Side-chain substitutions in a minibinder against RsfS

A tryptophan on a β-strand, with aliphatic and aromatic side chains nearby, marks the site addressed here on the gammaproteobacterial ribosomal silencing factor RsfS. All structures and outcomes are computed, and none has been checked by experiment.

Target sequence: MSVEVSPETLLKLVTASLGDGKAEDIRVLDVRGVTSITDYMVIASGRSVRQVKALVDRVIEAVRKKNIRPLGIEGANIGEWILIDYGDVVVHTMRPETRTFYQLEKLWDQSELGSDLATAKVDS

Starting binder: PSERERIARENYRKTLEAAQDLVKKIKEELDKSPDLRGIRRTVVQQTIDLLEFLLRQTEAMEEPDQELIEKLKESIAEYKALRDELNQ

Predicted starting complex, target first:
């Protein structure tokens, strides 16, 4: 790309767009050094299929203003779980029930599993 | 093994369990939502990459956990077969 947008700048744009759309439980997972597929994974919830689709549209519109288009979009027809692949950032927008069923973020949440945080501390 | 290696082994075991649970759920839902085929393929590939990373880290430990190594290898092979099925 002739225009350089850092993964961190893209991440901030994505998370801000989701927040503006009132997405629930926005979670950012830093996966650098673990996989070469992406740098960051973002997981967020929309309360309805309509909101899930609207959140995705909002992200795509905002990121397009930086001349960045998705490498791929999956799941948009039904809208229970939509994945946007930007390369450096992968965005999962899901209905809460779907998110609870798959528990995708447990796969990457090693730092919370490897400390005494579960015994005494709150990590918000 | 060092305290850091002991903690890492426990984290890796928990991550493998999470991967096994996630892939089990993906397998249970394969026929229900064809709209999700691409998402499932992507997630399975990411799971493979993570487990291969954990395998390399485990093999590099001063006292490698052979049981964990065998479980990681077995899961990786299984998930690669699933990925190939999802690419059809």
């Amino acid at each position: 790309m002739s225009v350089e947008v850092s993964p961190e700048t893209l991440l901030k744009l994505v998370t801000a767009s989701l927040g503006d759309g009132k997405a629930e439980d926005i979670r950012v997972l830093d996966v650098r050094g673990v996989t070469s597929i992406t740098d960051y994974m973002v997981i967020a919830s929309g309360r309805s299929v309509r909101q899930v689709k609207a959140l995705v549209d909002r992200v795509i519109e905002a990121v397009r203003k930086k001349n960045i288009r998705p490498l791929g979009i999956e799941g948009a027809n039904i809208g229970e779980w939509i994945l946007i692949d930007y390369g450096d950032v992968v965005v999962h927008t899901m209905r809460p029930e779907t998110r609870t069923f798959y528990q995708l973020e447990k796969l990457w949440d090693q730092s919370e599993l490897g400390s005494d945080l579960a015994t005494a501390k709150v990590d918000s | 093994p060092s305290e850091r290696e002991r903690i890492a082994r426990e984290n890796y075991r928990k991550t493998l369990e999470a991967a096994q649970d996630l892939v089990k759920k993906i397998k249970e839902e394969l026929d229900k939502s064809p709209d999700l085929r691409g998402i499932r393929r992507t997630v399975v590939q990411q799971t493979i990459d993570l487990l291969e990373f954990l395998l390399r880290q485990t093999e590099a430990m001063e006292e490698p956990d052979q049981e964990l190594i065998e479980k990681l290898k077995e899961s990786i092979a299984e998930y690669k077969a699933l990925r190939d099925e999802l690419n059809q």

The binder has 88 residues. Its first helix lies against the target's helical stretch from Phe101 to Leu107, while its second crosses the strand bearing target Trp81 and reaches the target loop from Val34 to Ile37. Every substitution is in the binder, and each round is compared with the reference, the best design so far.

Round 1. Helix 2 receives glutamate in place of Asp35, which hydrogen-bonds to the backbone of target Ile78, and asparagine in place of Gln46, which grazes target Ile37 and Trp108. Predicted binding is essentially unchanged, and neither is kept. Glu35 still rests on Ile78 without the hydrogen bond, suggesting that this bond is dispensable.

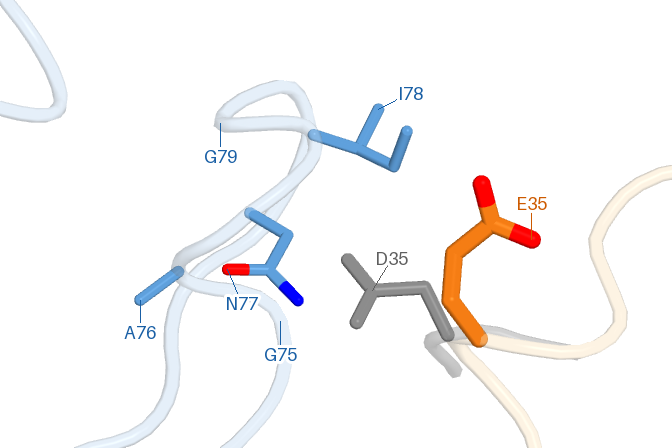
Glutamate in place of Asp35 beside target Gly75 to Gly79, with the old side chain gray, the new one orange and target residues blue. The close-ups each come from a single predicted structure, whose polar contacts are dashed; some don't hold up in repeat predictions, and the text doesn't count them.

Round 2. Methionine goes in place of Ala19 on helix 1, and glutamine in place of Gly38 on helix 2, where the old residues skim target Leu107 and Glu74 respectively. The design is predicted to bind far worse. Both new side chains reach those neighbours, but binder Leu50 loses Leu107, so the added bulk may displace existing packing.

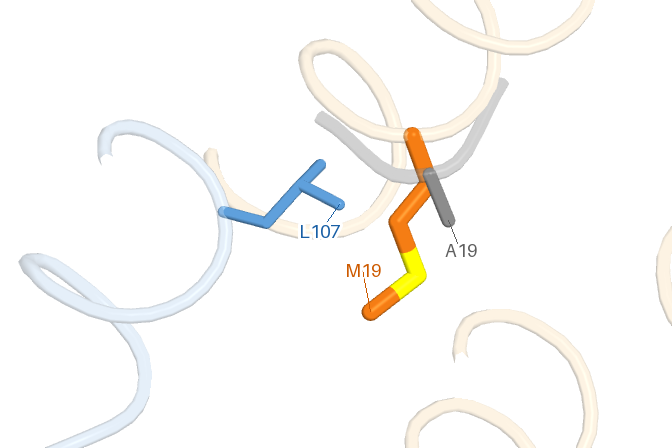
Methionine in place of Ala19, with target Leu107.

Round 3. This round puts lysine in place of Asn11, marginally near target Gln110, and asparagine in place of Gly38. It scores about level with the reference, which stays. Asn38 hydrogen-bonds to target Glu74, while binder Asp35 loses its backbone bond, perhaps an even trade. Position 38 evidently has room for a short amide.

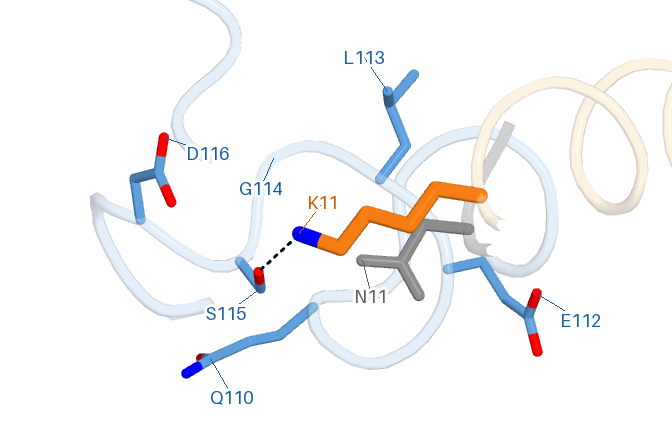
Lysine in place of Asn11, with target Gln110 and Glu112 to Asp116.

Round 4. Threonine comes in place of the loosely engaged Gln46, and tyrosine in place of Phe53, which lies on target Val34. Predicted binding is improved, and both enter the reference. Tyr53 keeps Val34, and Thr46 now packs against target Trp108. A compact, branched side chain plausibly suits this nonpolar spot, although the tyrosine may share the credit.

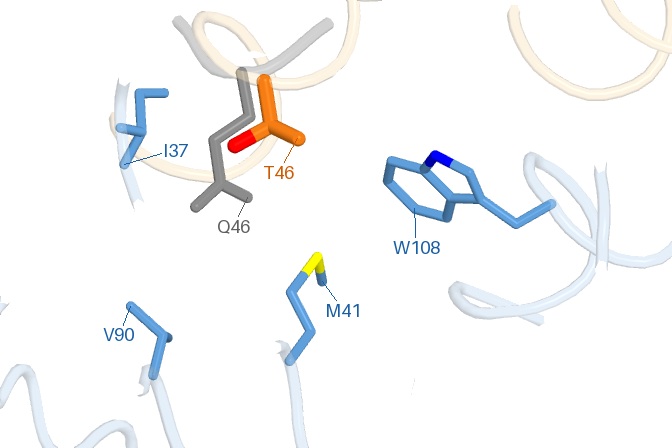
Threonine in place of Gln46, with target Ile37, Met41, Val90 and Trp108.

Round 5. Helix 1 takes arginine in place of Lys25, which lies across target Phe101 and Tyr102 and bonds to the Phe101 backbone, and glycine in place of Ile26, just brushing Tyr102. The pair scores far below the reference. Arg25 keeps the bond but loses the packing, and the binder shifts. Glycine may also weaken the helix.

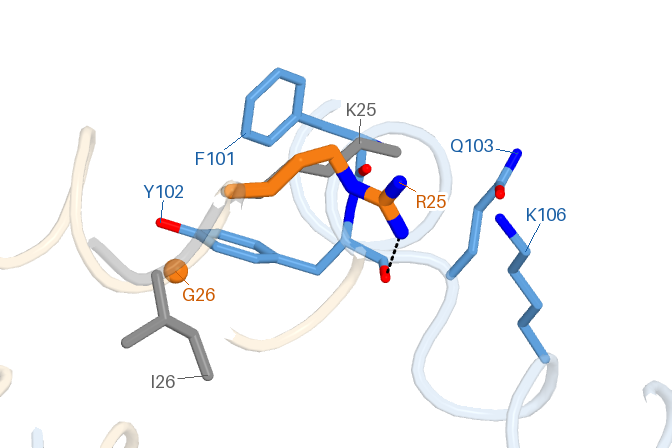
Arginine in place of Lys25 and glycine in place of Ile26, with target Phe101, Tyr102, Gln103 and Lys106.

Round 6. The substitutions are methionine in place of Glu29, which touches target Phe101, and histidine in place of Asp49, which hydrogen-bonds to target Thr35. Together they are expected to hurt. Met29 retains Phe101, but His49 trades Thr35 for target Ile37, possibly costing helix 2 a polar anchor.

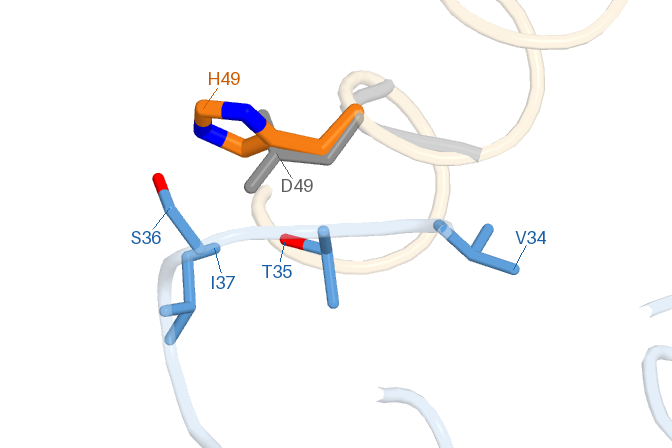
Histidine in place of Asp49, with target Val34 to Ile37.

Round 7. Alanine is tried in place of Thr42, which rests on target Leu83, with glutamate in place of Leu50, which sits among target Val34, Leu107 and Trp108. Predicted binding is reduced. Ala42 hardly reaches Leu83, and Glu50 exchanges its packing for a hydrogen bond to Trp108, probably poor compensation for a charge in hydrophobic surroundings.

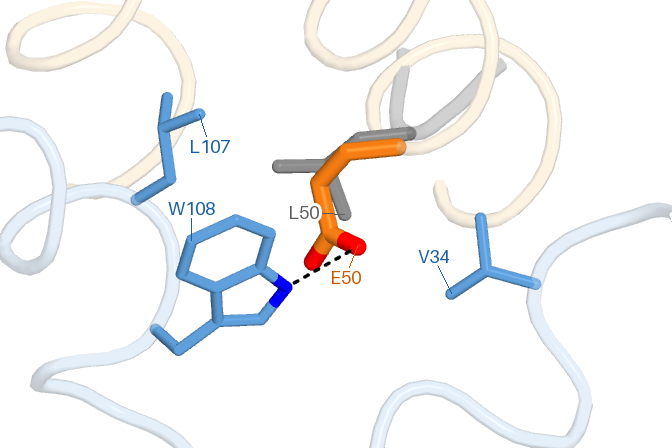
Glutamate in place of Leu50, with target Val34, Leu107 and Trp108.

Round 8. Serine stands in place of both Lys25 and Asp35, which touch target Phe101 and Ile78 respectively, and glutamate in place of Asp49, the partner of target Thr35. The design is predicted to bind worse. Ser35 slips from Ile78, yet Ser25 preserves the lysine's contacts and Glu49 adds a bond to the backbone of target Ser36. The contacts offer no clear explanation.

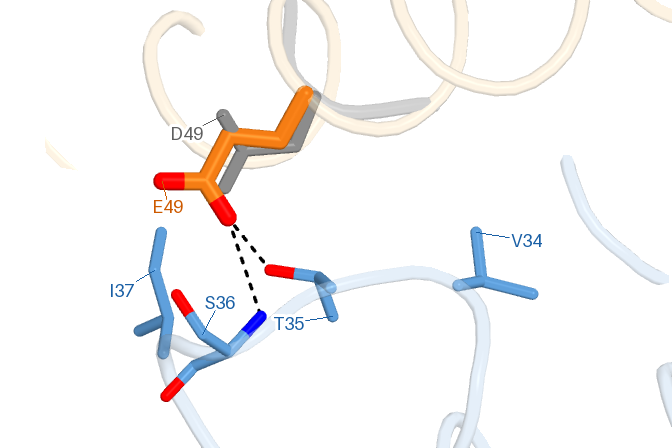
Glutamate in place of Asp49, with target Val34 to Ile37.

Round 9. Lysine in place of the peripheral Asn11 accompanies serine in place of Asp35, on target Ile78, and glutamine in place of Thr46, on target Trp108. The result scores below the reference. Lys11 forms a salt bridge with target Asp116 and Ser35 holds Ile78, but Gln46 loosens from Trp108. That loss may outweigh an exposed ion pair, consistent with round 4.

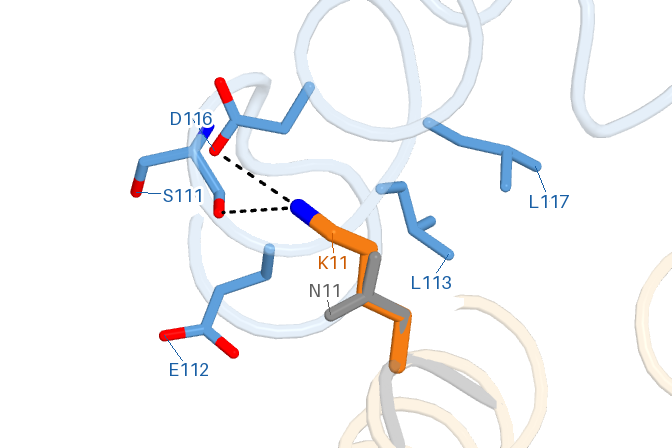
Lysine in place of Asn11, the old binder laid onto the new pose, with target Ser111, Glu112, Leu113, Asp116 and Leu117.

Round 10. Helix 2 gains phenylalanine in place of Val43, which meets target Trp81 and Leu104, and tryptophan in place of Tyr53, on target Val34. Predicted binding is greatly reduced. Phe43 additionally reaches target His92 and Leu107, and Trp53 bonds to the backbone of target Gly33, while binder Lys25 loses target Tyr102. The larger rings may crowd an already filled interface.

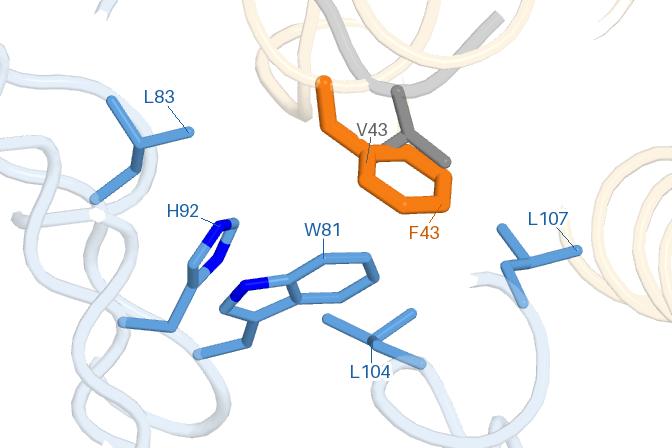
Phenylalanine in place of Val43, with target Trp81, Leu83, His92, Leu104 and Leu107.

Round 11. Three leucines change: aspartate in place of Leu22, on target Tyr102 and Leu107; phenylalanine in place of Leu36, at the edge of target Trp81; and methionine in place of Leu50, beside target Trp108. The design scores far below the reference, and the complex cannot be modelled with confidence. Burying a charge at position 22 is a plausible cause, but there are no reliable contacts to confirm it.

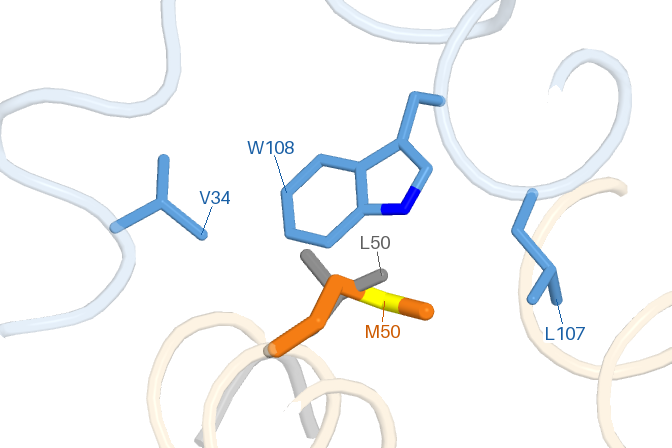
Methionine in place of Leu50, with target Val34, Leu107 and Trp108.

Round 12. The design has glutamate in place of Ala18, glutamine in place of Glu29 and methionine in place of Thr42, at positions touching target Lys106, Phe101 and Leu83 respectively. It is predicted to bind better and becomes the reference. Glu18 lies along Lys106 and target Leu107, Gln29 keeps Phe101, and Met42 bridges Leu83 and target Ile37. Binder Thr46 moves from target Trp108 to Ile37. Complementary charge and wider hydrophobic coverage may both contribute.

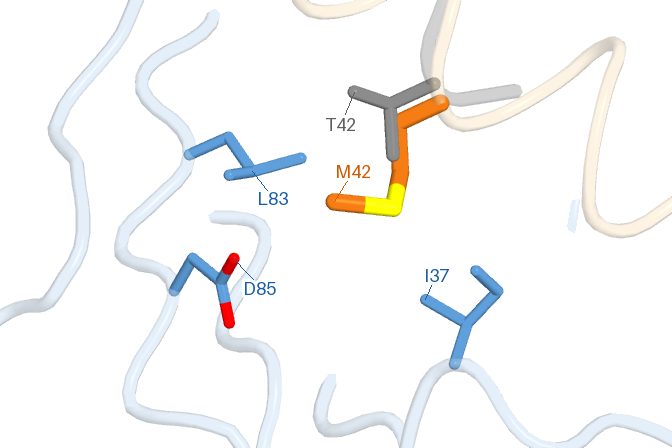
Methionine in place of Thr42, with target Ile37, Leu83 and Asp85.

Round 13. Phenylalanine is placed on helix 2 in place of Arg40, and glutamate on helix 3 in place of Asp84. Neither old residue has a lasting contact with the target. The pair is expected to help and is carried forward. Phe40 settles against target Tyr102 while Glu84 remains unengaged, making aromatic packing the likelier explanation, though it is not tested alone.

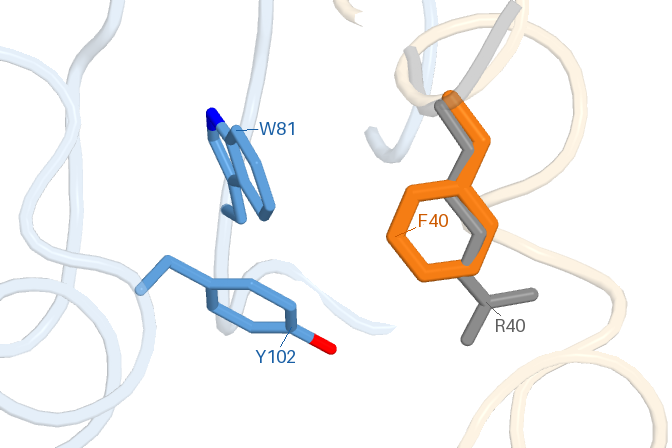
Phenylalanine in place of Arg40, with target Trp81 and Tyr102.

Round 14. Isoleucine goes in place of Leu22, which contacts target Tyr102 and Leu104, phenylalanine in place of Gln29, on target Phe101, and tryptophan in place of Thr47, on target Leu107. Predicted binding falls steeply. Ile22 loses Leu104, the rings find no new partners, and binder Thr46 leaves target Ile37. Shape seems to matter more here than hydrophobicity.

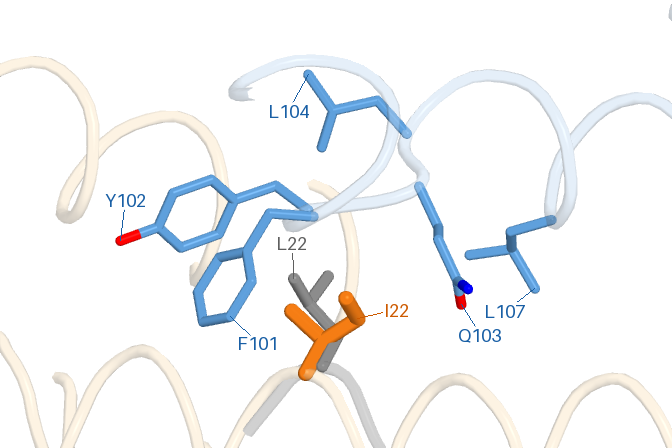
Isoleucine in place of Leu22, with target Phe101 to Leu104 and Leu107.

Round 15. Phenylalanine returns in place of Val43, against target Trp81 and Leu104, with asparagine in place of Asp49, bonded to target Thr35, and glycine in place of Leu50, within the target's Val34, Leu107 and Trp108 cluster. The design is predicted to bind much worse. Phe43 keeps the same partners, Asn49 loses the bond, and Gly50 vacates the cluster, probably loosening this end of helix 2.

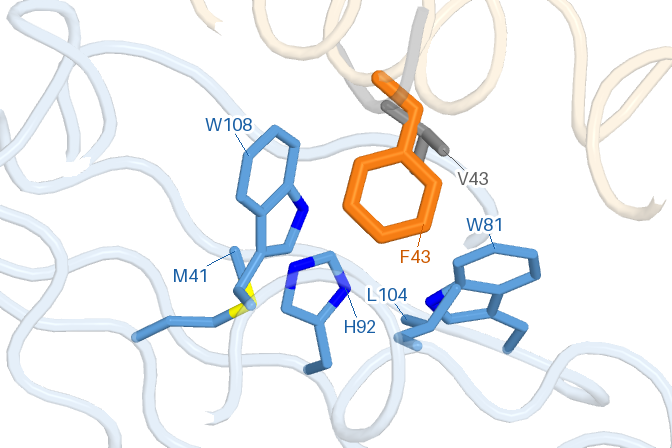
Phenylalanine in place of Val43, with target Met41, Trp81, His92, Leu104 and Trp108.

Round 16. Proline is introduced in place of Leu22, on target Tyr102 and Leu104, and methionine in place of Gly38, near target Glu74. This design scores far below the reference. Met38 reaches Glu74, but Pro22 scarcely meets its neighbours, the binder shifts, and its Glu18 loses a salt bridge to target Lys106. Proline likely distorts helix 1, and a long side chain at 38 may interfere, as in round 2.

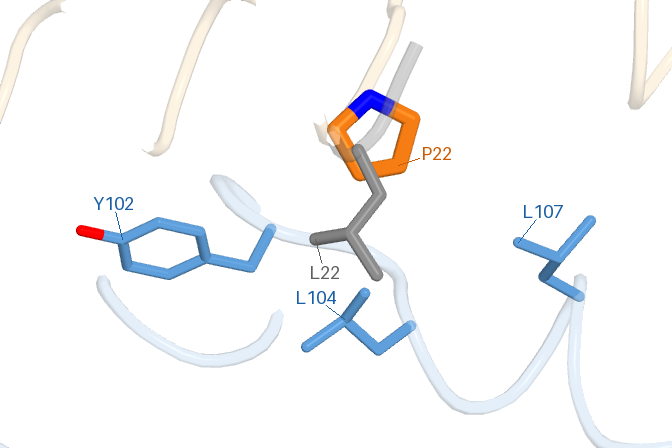
Proline in place of Leu22, with target Tyr102, Leu104 and Leu107.

The best design is that of round 13, which also carries the substitutions of rounds 4 and 12. It is predicted to bind far better than the start, with a confidently modelled interface.

Final binder: PSERERIARENYRKTLEEAQDLVKKIKEQLDKSPDLRGIFRMVVQTTIDLLEYLLRQTEAMEEPDQELIEKLKESIAEYKALREELNQ

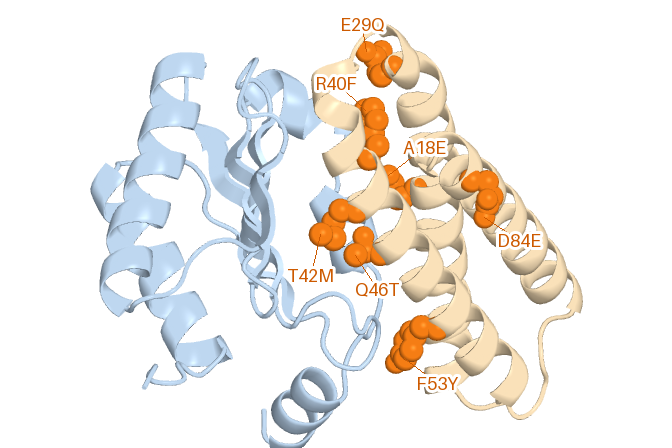
The final complex, target pale blue and binder pale orange, with side chains that differ from the start as orange spheres.

The predictions favor a closely fitted hydrophobic centre, with the caveat that substitutions were always tested in groups. On the binder, this means leucine at 22 against target Tyr102 and Leu104, leucine at 50 against target Val34, Leu107 and Trp108, and Ile39 and a compact Val43 on target Trp81. Around these, the favored binder has phenylalanine at 40, methionine at 42, threonine at 46 and tyrosine at 53. Its polar rim pairs Glu18 with target Lys106, Lys25 with the target's Phe101 backbone and Asp49 with target Thr35, while Gln29 rests on Phe101.

Designs are predicted to bind worse when they carry charge or helix-breaking residues at binder positions 22 or 50, large rings at 43 or 47, or long side chains at 38. Additional contacts appear useful chiefly when they leave the central packing in place.